The binder covers a long helical stretch of a zinc-ribbon domain-containing protein from Halorussus, a surface of leucines and valines edged with charged residues. All structures and binding effects here come from computation rather than measurement.

Target sequence: MSDDANVSVDRTDREESGGDSEALRARVESLEETVETLTRRLSDLEGNVTWMARHQAAETGNGACPNCNTGGALTVERAPTGKKEVRCTNCDESLR

Starting design, an 87-residue minibinder: SLEKKEKYLDILVKMFDQLEKQQEELEKKEFKDPEEALRLNQMMIKIVRMILDIKNKGPSEEKDKEFEELKKEYEKFKEKFEKLLKQ

A model of the two together, with the target as the first chain:
């Protein structure tokens, strides 16, 4: 007599048959949440890179451009205000 | 596809985490080469930008090429920093 609750209708079995797809979807959602945290990290990393590249160029007179990755492309000039301005001679970006 | 998206994101997040660990180890050793620190941050940025592209736009054949090139660049970078950590 195999009825009722045991073998019957209320099948976690049905949910199991869809489980691979839902597990994958859950995994992707978890990764996407991690990614949102990395979006904040990206802003910090970009600021660090800009600061380091500007500082290195100001001290050494050249350096790799963080925007186009061309080595030795940064040049240093003094603005009329006296501040050192760093510019890439390859892509023309100014590092402020 | 969802499977490809999961695979790319998982790999890229692991690559990012590995570089963070190398950065922390270099700091513990008081490694003070500004150019290498800059390049390490640049590599981490490239990884996060690809992560965001895949999250927002999904995988594509164009991204497959970019992913493989990034992965190759990361492996060379990782080997370089492993050598630096031995000094």
């Amino acid at each position: 007599m195999s009825d009722d609750a045991n073998v019957s209708v209320d099948r976690t079995d049905r949910e199991e048959s869809g489980g691979d797809s839902e597990a994958l979807r859950a995994r992707v959602e978890s990764l996407e949440e991690t990614v949102e945290t990395l979006t904040r990290r990206l802003s910090d990393l970009e600021g660090n890179v800009t600061w380091m590249a500007r500082h290195q160029a100001a001290e050494t007179g050249n350096g790799a451009c963080p925007n186009c990755n061309t080595g030795g492309a940064l040049t240093v000039e003094r603005a009329p205000t006296g501040k050192k301005e760093v510019r890439c001679t390859n892509c023309d970006e100014s590092l402020r | 596809s969802l499977e490809k998206k999961e695979k790319y994101l998982d790999i890229l997040v692991k690559m990012f985490d590995q570089l963070e660990k190398q950065q922390e180890e270099l700091e513990k050793k008081e490694f003070k080469d500004p150019e290498e620190a800059l390049r390490l941050n640049q590599m981490m940025i490239k990884i996060v930008r690809m992560i965001l592209d895949i999250k927002n736009k999904g995988p594509s054949e164009e991204k497959d090429k970019e992913f493989e090139e990034l992965k190759k660049e990361y492996e060379k970078f990782k080997e370089k920093f492993e050598k630096l950590l031995k000094q």

At the start, the binder's first helix runs from target Leu24 to Leu45, forming salt bridges with Arg27, Glu32 and Arg41. Its second helix covers target Val35 to Ala53, with a salt bridge to Glu46. Every change below is to the binder and is made on the best design so far.

Variant Val13Ile/Phe16Ile shows a predicted gain in affinity. In the first helix, Ile13 keeps valine's contact with target Thr34 and also reaches Leu38. Ile16 touches target Leu38, Arg41 and Leu42, where phenylalanine touched Leu38 and Leu45. The binder shifts, and its Asp17 pairs with target Arg41. The two isoleucines may fit more snugly around target Leu38, though their contributions cannot be separated. Both are carried forward.

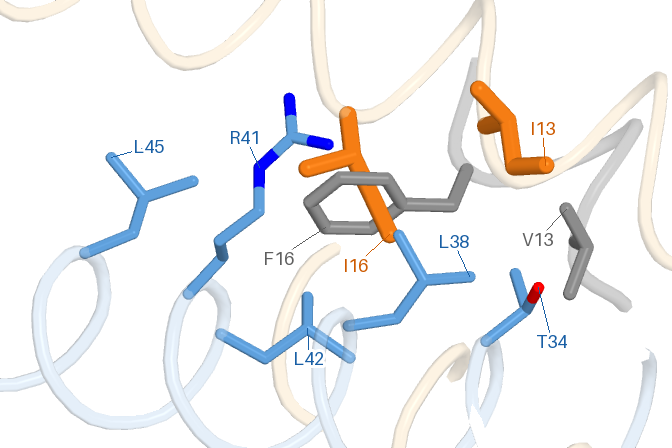
Val13Ile/Phe16Ile near target Thr34, Leu38, Arg41, Leu42 and Leu45, with old side chains gray, new ones orange and target residues blue. Only one of the repeated predictions is pictured each time, with dashes for its possible hydrogen bonds; the text goes by what most predictions agree on, which may be fewer bonds.

For Leu9Pro/Ile45Leu, predicted binding is much lower. Binder Leu9 lay against target Leu31 and Val35, and Ile45, in the second helix, against target Val49 and Thr50. The variant cannot be placed reliably. Proline lacks the backbone hydrogen a helix needs, making it the likelier cause. Neither change is kept.

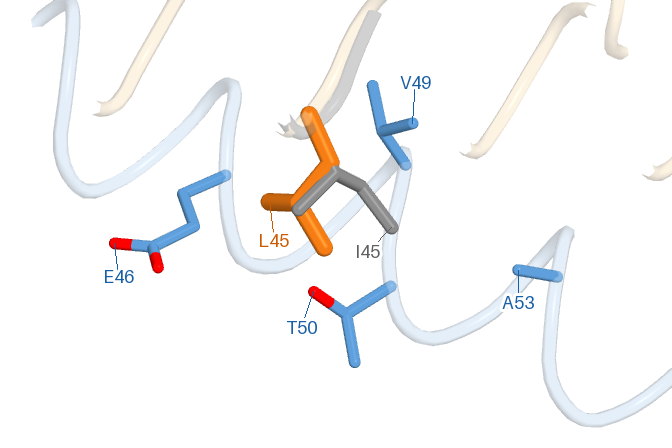
Ile45Leu overlaid on the earlier pose, near target Glu46, Val49 and Thr50.

In the Leu2Phe/Gln23Trp variant, modelled recognition of the target is poorer than in the best design so far. At the start of the first helix, Phe2 keeps target Val28 but trades Arg27 and Leu31 for Leu24. Trp23 touches the same target residues as glutamine did: Leu45, Asn48, Val49 and Met52. The rings seem to add bulk for little return, and both are dropped.

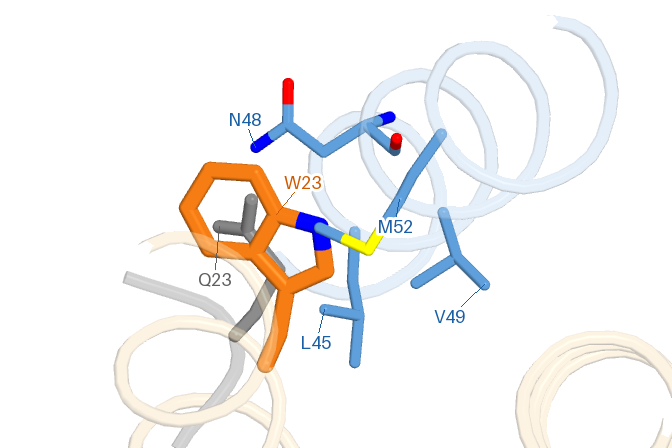
Gln23Trp beside target Leu45, Asn48, Val49 and Met52.

Leu19Met/Leu38Val is expected to leave the binder about equally potent at binding the target. Met19 takes over leucine's contact with target Leu45. Binder Leu38 reached target Ala53, Gln56 and Ala57, whereas the shorter valine holds no lasting contact. Those contacts may be worth little, or methionine may compensate. The pair is not adopted.

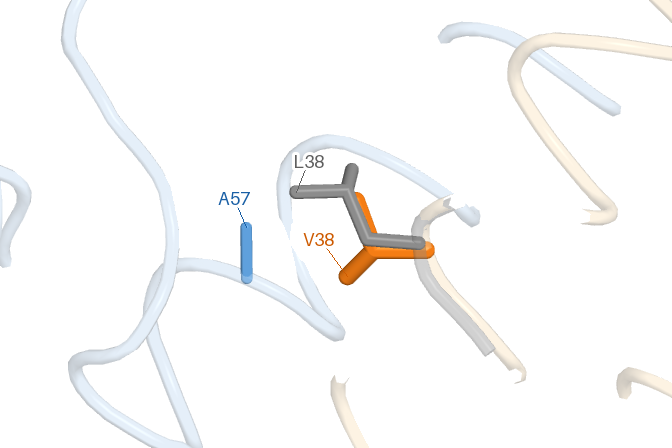
Leu38Val near target Ala57, with the old binder overlaid on the new pose.

Variant Glu6Asp/Leu26Tyr shows a large predicted loss in affinity. Binder Glu6 formed a salt bridge with target Arg27 and rested on Leu31, while Leu26 only grazed target Met52. No dependable pose emerges. Aspartate keeps the charge but is shorter and less suited to helices, which may matter, as may the tyrosine's bulk. Both are discarded.

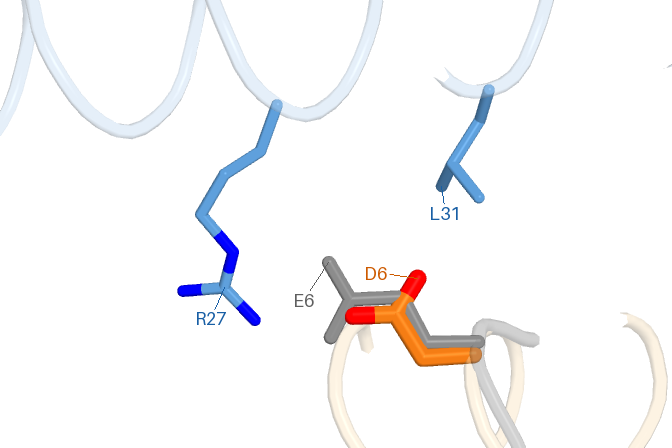
Glu6Asp overlaid on the earlier pose, beside target Arg27 and Leu31.

For Ile16Leu/Pro34Ser, computed binding is far lower. Binder Ile16 sat among target Leu38, Arg41 and Leu42, and Pro34, in the second helix, touched target Thr60. The variant's position is uncertain. Leucine branches farther from the backbone than isoleucine and may fit this spot poorly, while serine removes proline's rigidity. Neither is retained.

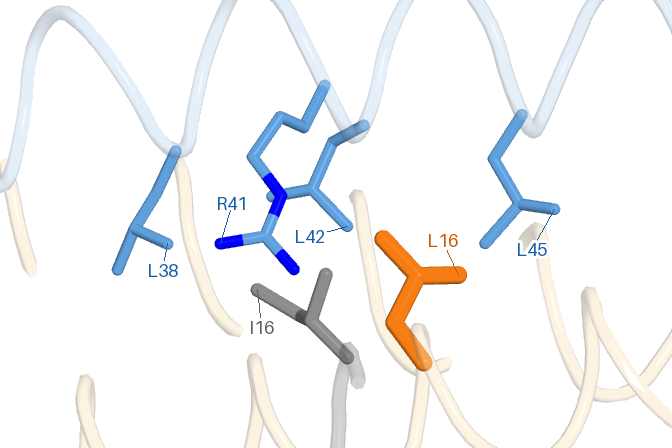
Ile16Leu overlaid on the earlier pose, among target Leu38, Arg41, Leu42 and Leu45.

In the Glu6Thr/Pro34Ser variant, predicted recognition is poorer. Thr6 touches target Leu24, Arg27 and Leu31 but cannot make glutamate's salt bridge. Ser34 exchanges proline's contact with target Thr60 for a backbone hydrogen bond to Gln56. The binder shifts, and its Ile13 leaves target Leu38. The lost charge is a plausible cause, and the pair is dropped. Since Ser34 allows a defined pose here, Leu16 looks more suspect in the previous variant.

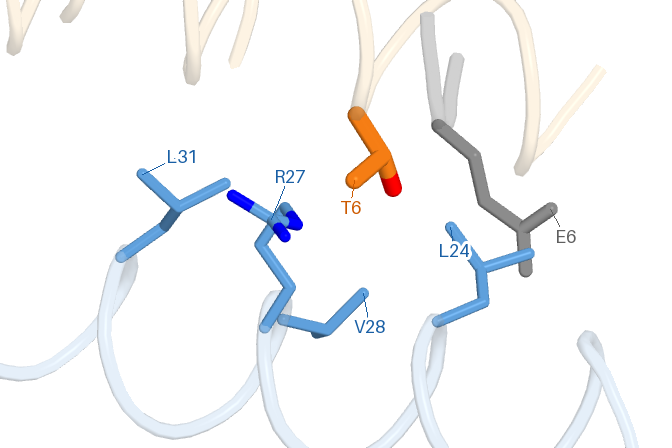
Glu6Thr near target Leu24, Arg27 and Leu31, with the old binder overlaid on the new pose.

Leu9Ile/Leu38Gly is predicted to make the binder much less potent. The leucines touched opposite ends of the site: Leu9 at target Leu31 and Val35, and binder Leu38 at target Ala53, Gln56 and Ala57. No clear binding position remains. Glycine may loosen the second helix in a way valine did not, and isoleucine may sit badly in the first. Both leucines stay.

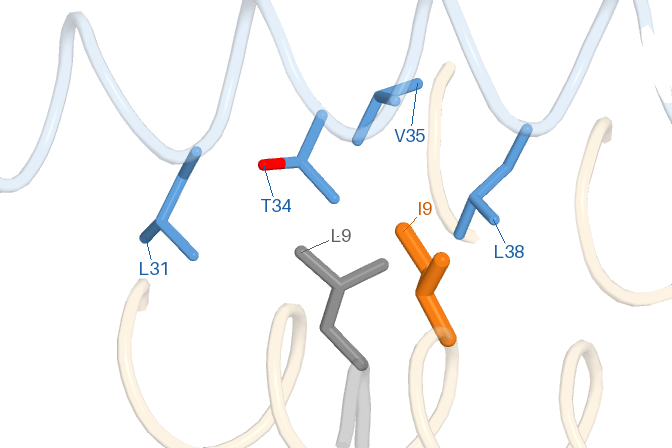
Leu9Ile overlaid on the earlier pose, near target Leu31, Thr34 and Val35.

Variant Leu2Arg/Glu20Leu brings a steep computed loss in affinity. Binder Leu2 lay on target Arg27, Val28 and Leu31, and Glu20 paired with target Arg41. The variant has no trustworthy pose. Arg2 would put positive charge near target Arg27, and Leu20 cannot form a salt bridge, so either could be responsible. Neither is carried forward.

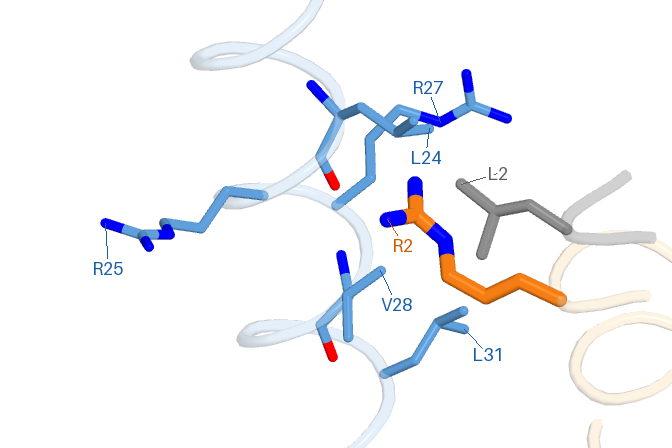
Leu2Arg overlaid on the earlier pose, near target Arg27, Val28 and Leu31.

For Ile16Val/Ala37Leu, modelled binding is lower. One carbon smaller than isoleucine, Val16 loses target Arg41 and Leu42 and only brushes Leu38. In the second helix, Ala37 skimmed target Gln56, and leucine merely skims Met52. The binder shifts, pulling its Leu9 off target Val35 and its Ile13 off target Leu38. Valine probably underfills its spot, and the pair is set aside.

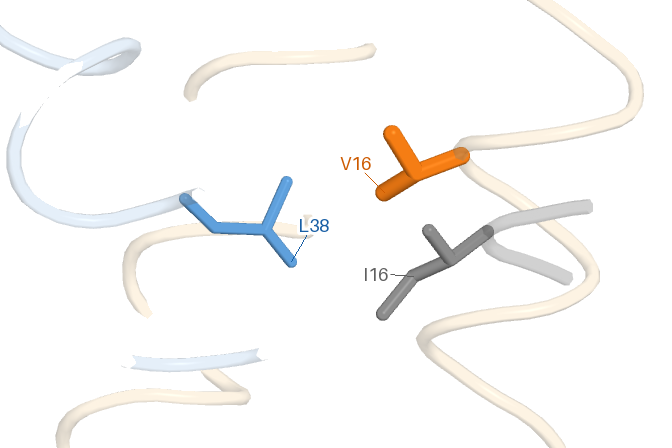
Ile16Val beside target Leu38, with the old binder overlaid on the new pose.

In the Ile16Leu/Leu19Ile variant, predicted recognition is far poorer. Binder Ile16 met target Leu38, Arg41 and Leu42, and Leu19, a turn away, met target Leu45. The swaps alter only branching, yet the complex becomes ill-defined. This second large loss with Leu16 suggests that shape matters there, although Ile19 may contribute. Both are dropped.

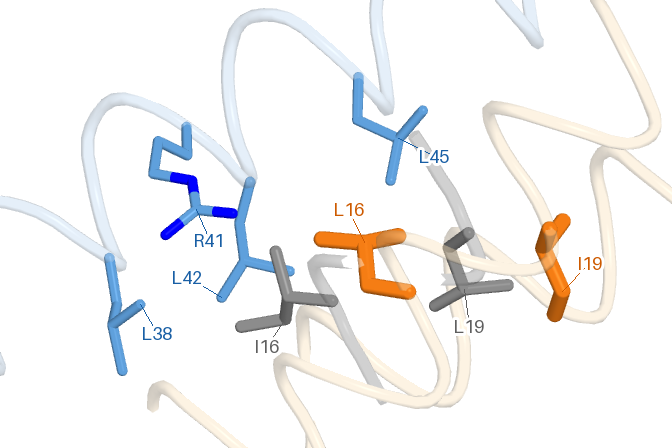
Ile16Leu/Leu19Ile overlaid on the earlier pose, near target Leu38, Arg41, Leu42 and Leu45.

Ile13Met/Leu38Phe is expected to leave the binder far less potent. Binder Ile13 rested on target Thr34 and Leu38, and the binder's own Leu38 on target Ala53, Gln56 and Ala57. The variant finds no convincing position. Flexible methionine may pack less firmly, or the ring may crowd the target's alanines. Neither change is kept.

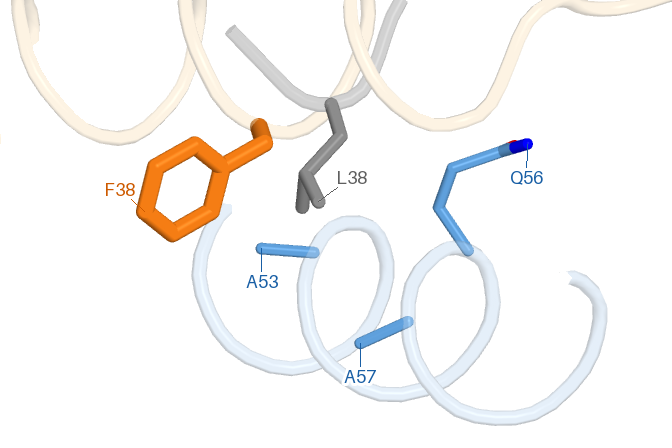
Leu38Phe overlaid on the earlier pose, facing target Ala53, Gln56 and Ala57.

Variant Leu2Tyr/Glu35Asp shows a predicted loss in affinity. Tyr2 keeps target Val28 and Leu31 but, like phenylalanine, gives up Arg27 for Leu24. Binder Glu35 made a hydrogen bond from the second helix to target Asn62, while aspartate, presumably too short, makes no stable contact. Either could explain the loss, and both are discarded.

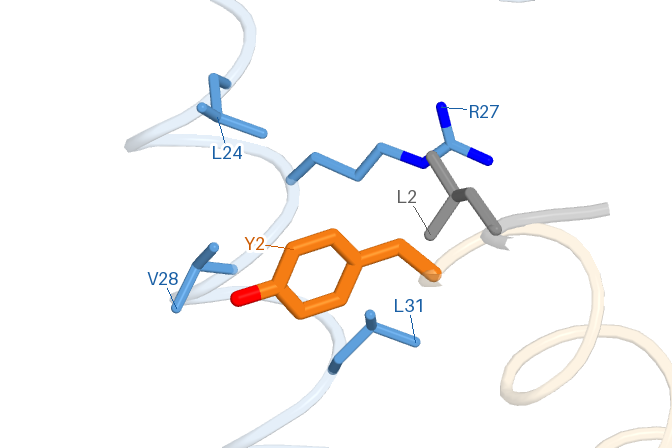
Leu2Tyr near target Leu24, Arg27, Val28 and Leu31, with the old binder overlaid on the new pose.

For Leu19Lys/Glu20Tyr, computed binding is sharply lower. These first-helix neighbors supplied Leu19's contact with target Leu45 and Glu20's salt bridge with target Arg41. No reliable pose results. Lysine brings charge to a nonpolar contact and tyrosine removes it from a charged one, so both plausibly hurt. Neither is adopted.

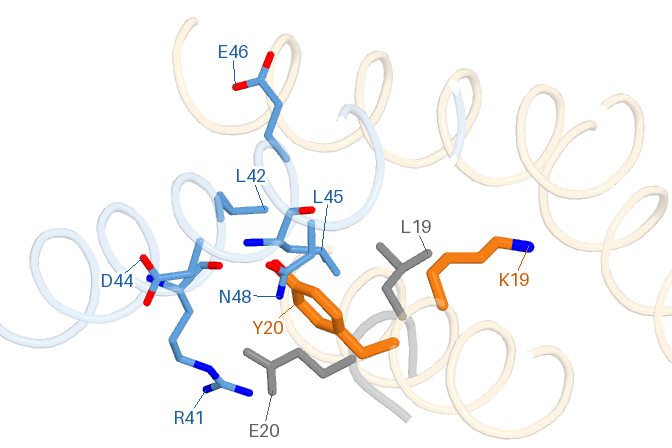
Leu19Lys/Glu20Tyr overlaid on the earlier pose, near target Arg41, Asp44, Leu45 and Asn48.

In the Leu19Ile/Glu20Tyr variant, modelled recognition is much poorer. The side chain facing target Leu45 now stays nonpolar, yet the binder again cannot be placed with confidence. Every variant lacking Glu20 has lost heavily, which points to its salt bridge with target Arg41. Ile19 has also appeared only in heavy losses and cannot be cleared. The pair is dropped.

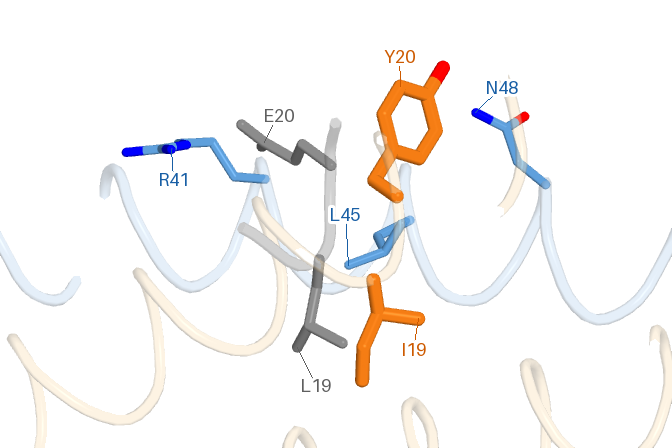
Leu19Ile/Glu20Tyr overlaid on the earlier pose, beside target Arg41, Leu45 and Asn48.

Glu27Ile/Lys55Glu is predicted to render the binder much less potent. Binder Glu27 leaned on target Met52, and Lys55, in the second helix, touched and hydrogen-bonded to target Thr39. The variant's placement is unresolved. Reversing lysine's charge might disrupt that bond, but the old contacts do not clearly explain so large a loss. Neither change stays.

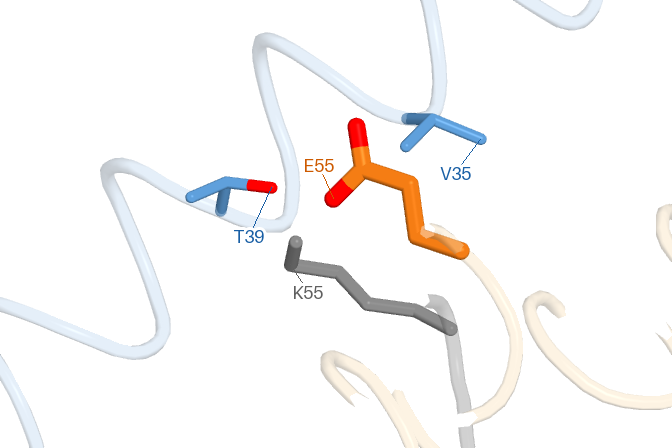
Lys55Glu overlaid on the earlier pose, near target Val35 and Thr39.

Variant Glu27Lys/Gln42Met shows a large predicted gain in affinity. Lys27 rests on target Met52, as glutamate did. In the second helix, Gln42 had no persistent contact, whereas Met42 reaches target Val49 and the loop residues Ala64, Cys65 and Pro66. Binder Gln23 also gains hydrogen bonds to target Asn48 and the backbone of Leu45, while Ile16 loses target Leu42. Methionine's flexible, nonpolar chain seems well suited to bridging helix and loop, though lysine's charge may help too. Both are carried forward.

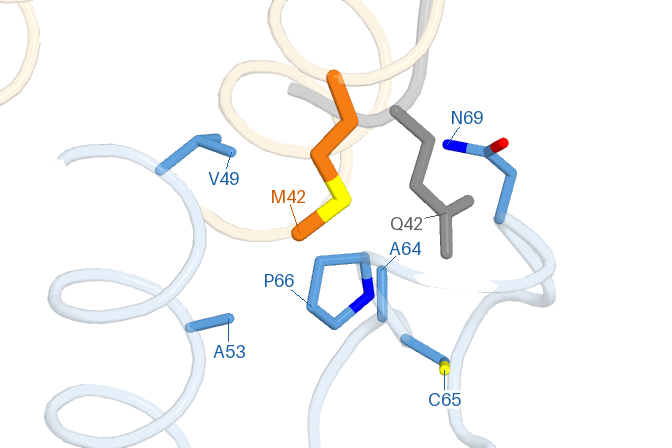
Gln42Met near target Val49, Ala64, Cys65 and Pro66, with the old binder overlaid on the new pose.

For Leu12Phe/Leu52Val, predicted binding is far lower than for the new best design so far. Phe12, like leucine, only grazes target Leu38. In the second helix, Val52 touches target Leu42 instead of Thr39, and binder Leu38 loses target Val49 and Met52. The size changes may disturb how the binder's helices pack together, but the contacts alone do not account for such a drop. Both are discarded.

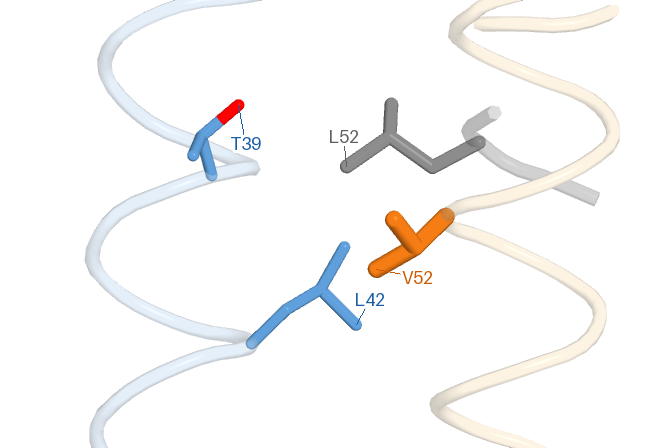
Leu52Val beside target Thr39 and Leu42.

In the Glu6Ala/Ile45Tyr variant, computed recognition is much poorer. Ala6 loses the salt bridge with target Arg27 and barely reaches Leu31. Tyr45 keeps isoleucine's contacts with target Leu45, Glu46 and Val49 and adds Pro66. The binder shifts, and its Leu2 slips off target Arg27 and Leu31. The result fits the other losses on replacing Glu6, although the ring may also crowd the interface. Neither is kept.

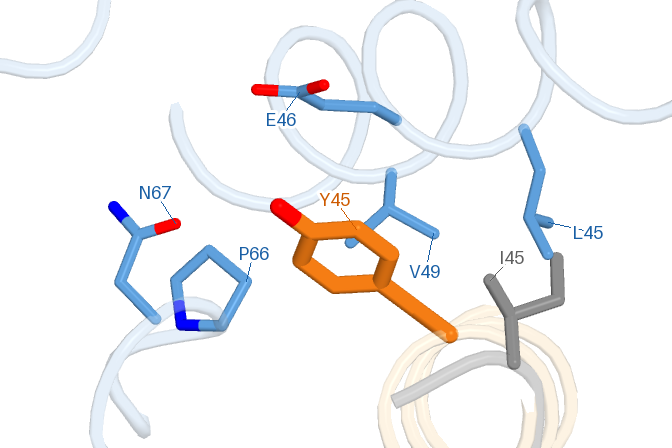
Ile45Tyr near target Leu45, Glu46, Val49 and Pro66, with the old binder overlaid on the new pose.

The best design overall is Val13Ile/Phe16Ile/Glu27Lys/Gln42Met. It is predicted to bind far better than the starting design, and its interface is modelled with confidence.

Final design: SLEKKEKYLDILIKMIDQLEKQQEELKKKEFKDPEEALRLNMMMIKIVRMILDIKNKGPSEEKDKEFEELKKEYEKFKEKFEKLLKQ

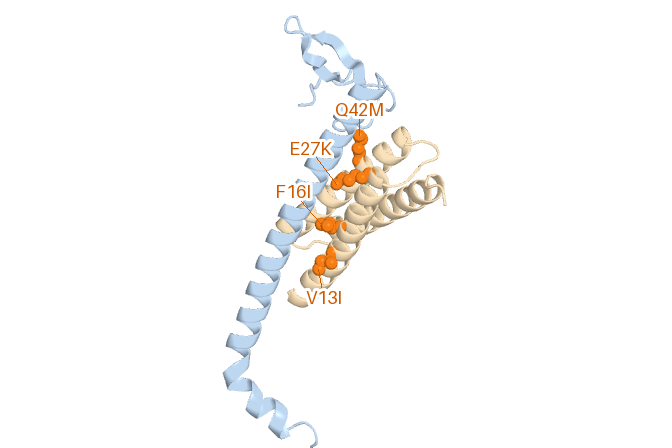
The whole final complex, with the target pale blue, the binder pale orange and side chains that differ from the start as orange spheres.

The predictions favor medium-sized nonpolar side chains along the target's helix. Binder Leu2 and Leu9 cover target Leu31, Ile13 and Ile16 meet target Leu38, and Leu19 and Ile45 cover target Leu45. Methionine appears tolerated at binder position 19. They also favor acidic partners for the target's arginines: Glu6 for Arg27, and Glu20, joined by Asp17, for Arg41.

At the far end, the favored design has Lys27 against target Met52 and a long nonpolar side chain, Met42, between target Val49 and the Ala64 to Pro66 loop. Binder Glu35, Arg39 and Lys46 add hydrogen bonds to the target's loop backbone.

Because the changes came in pairs, single-position preferences remain inferences. The predictions argue against replacing binder Glu6 or Glu20, putting leucine or valine at position 16, adding aromatic rings at the positions tried, and placing proline or glycine within the binding helices.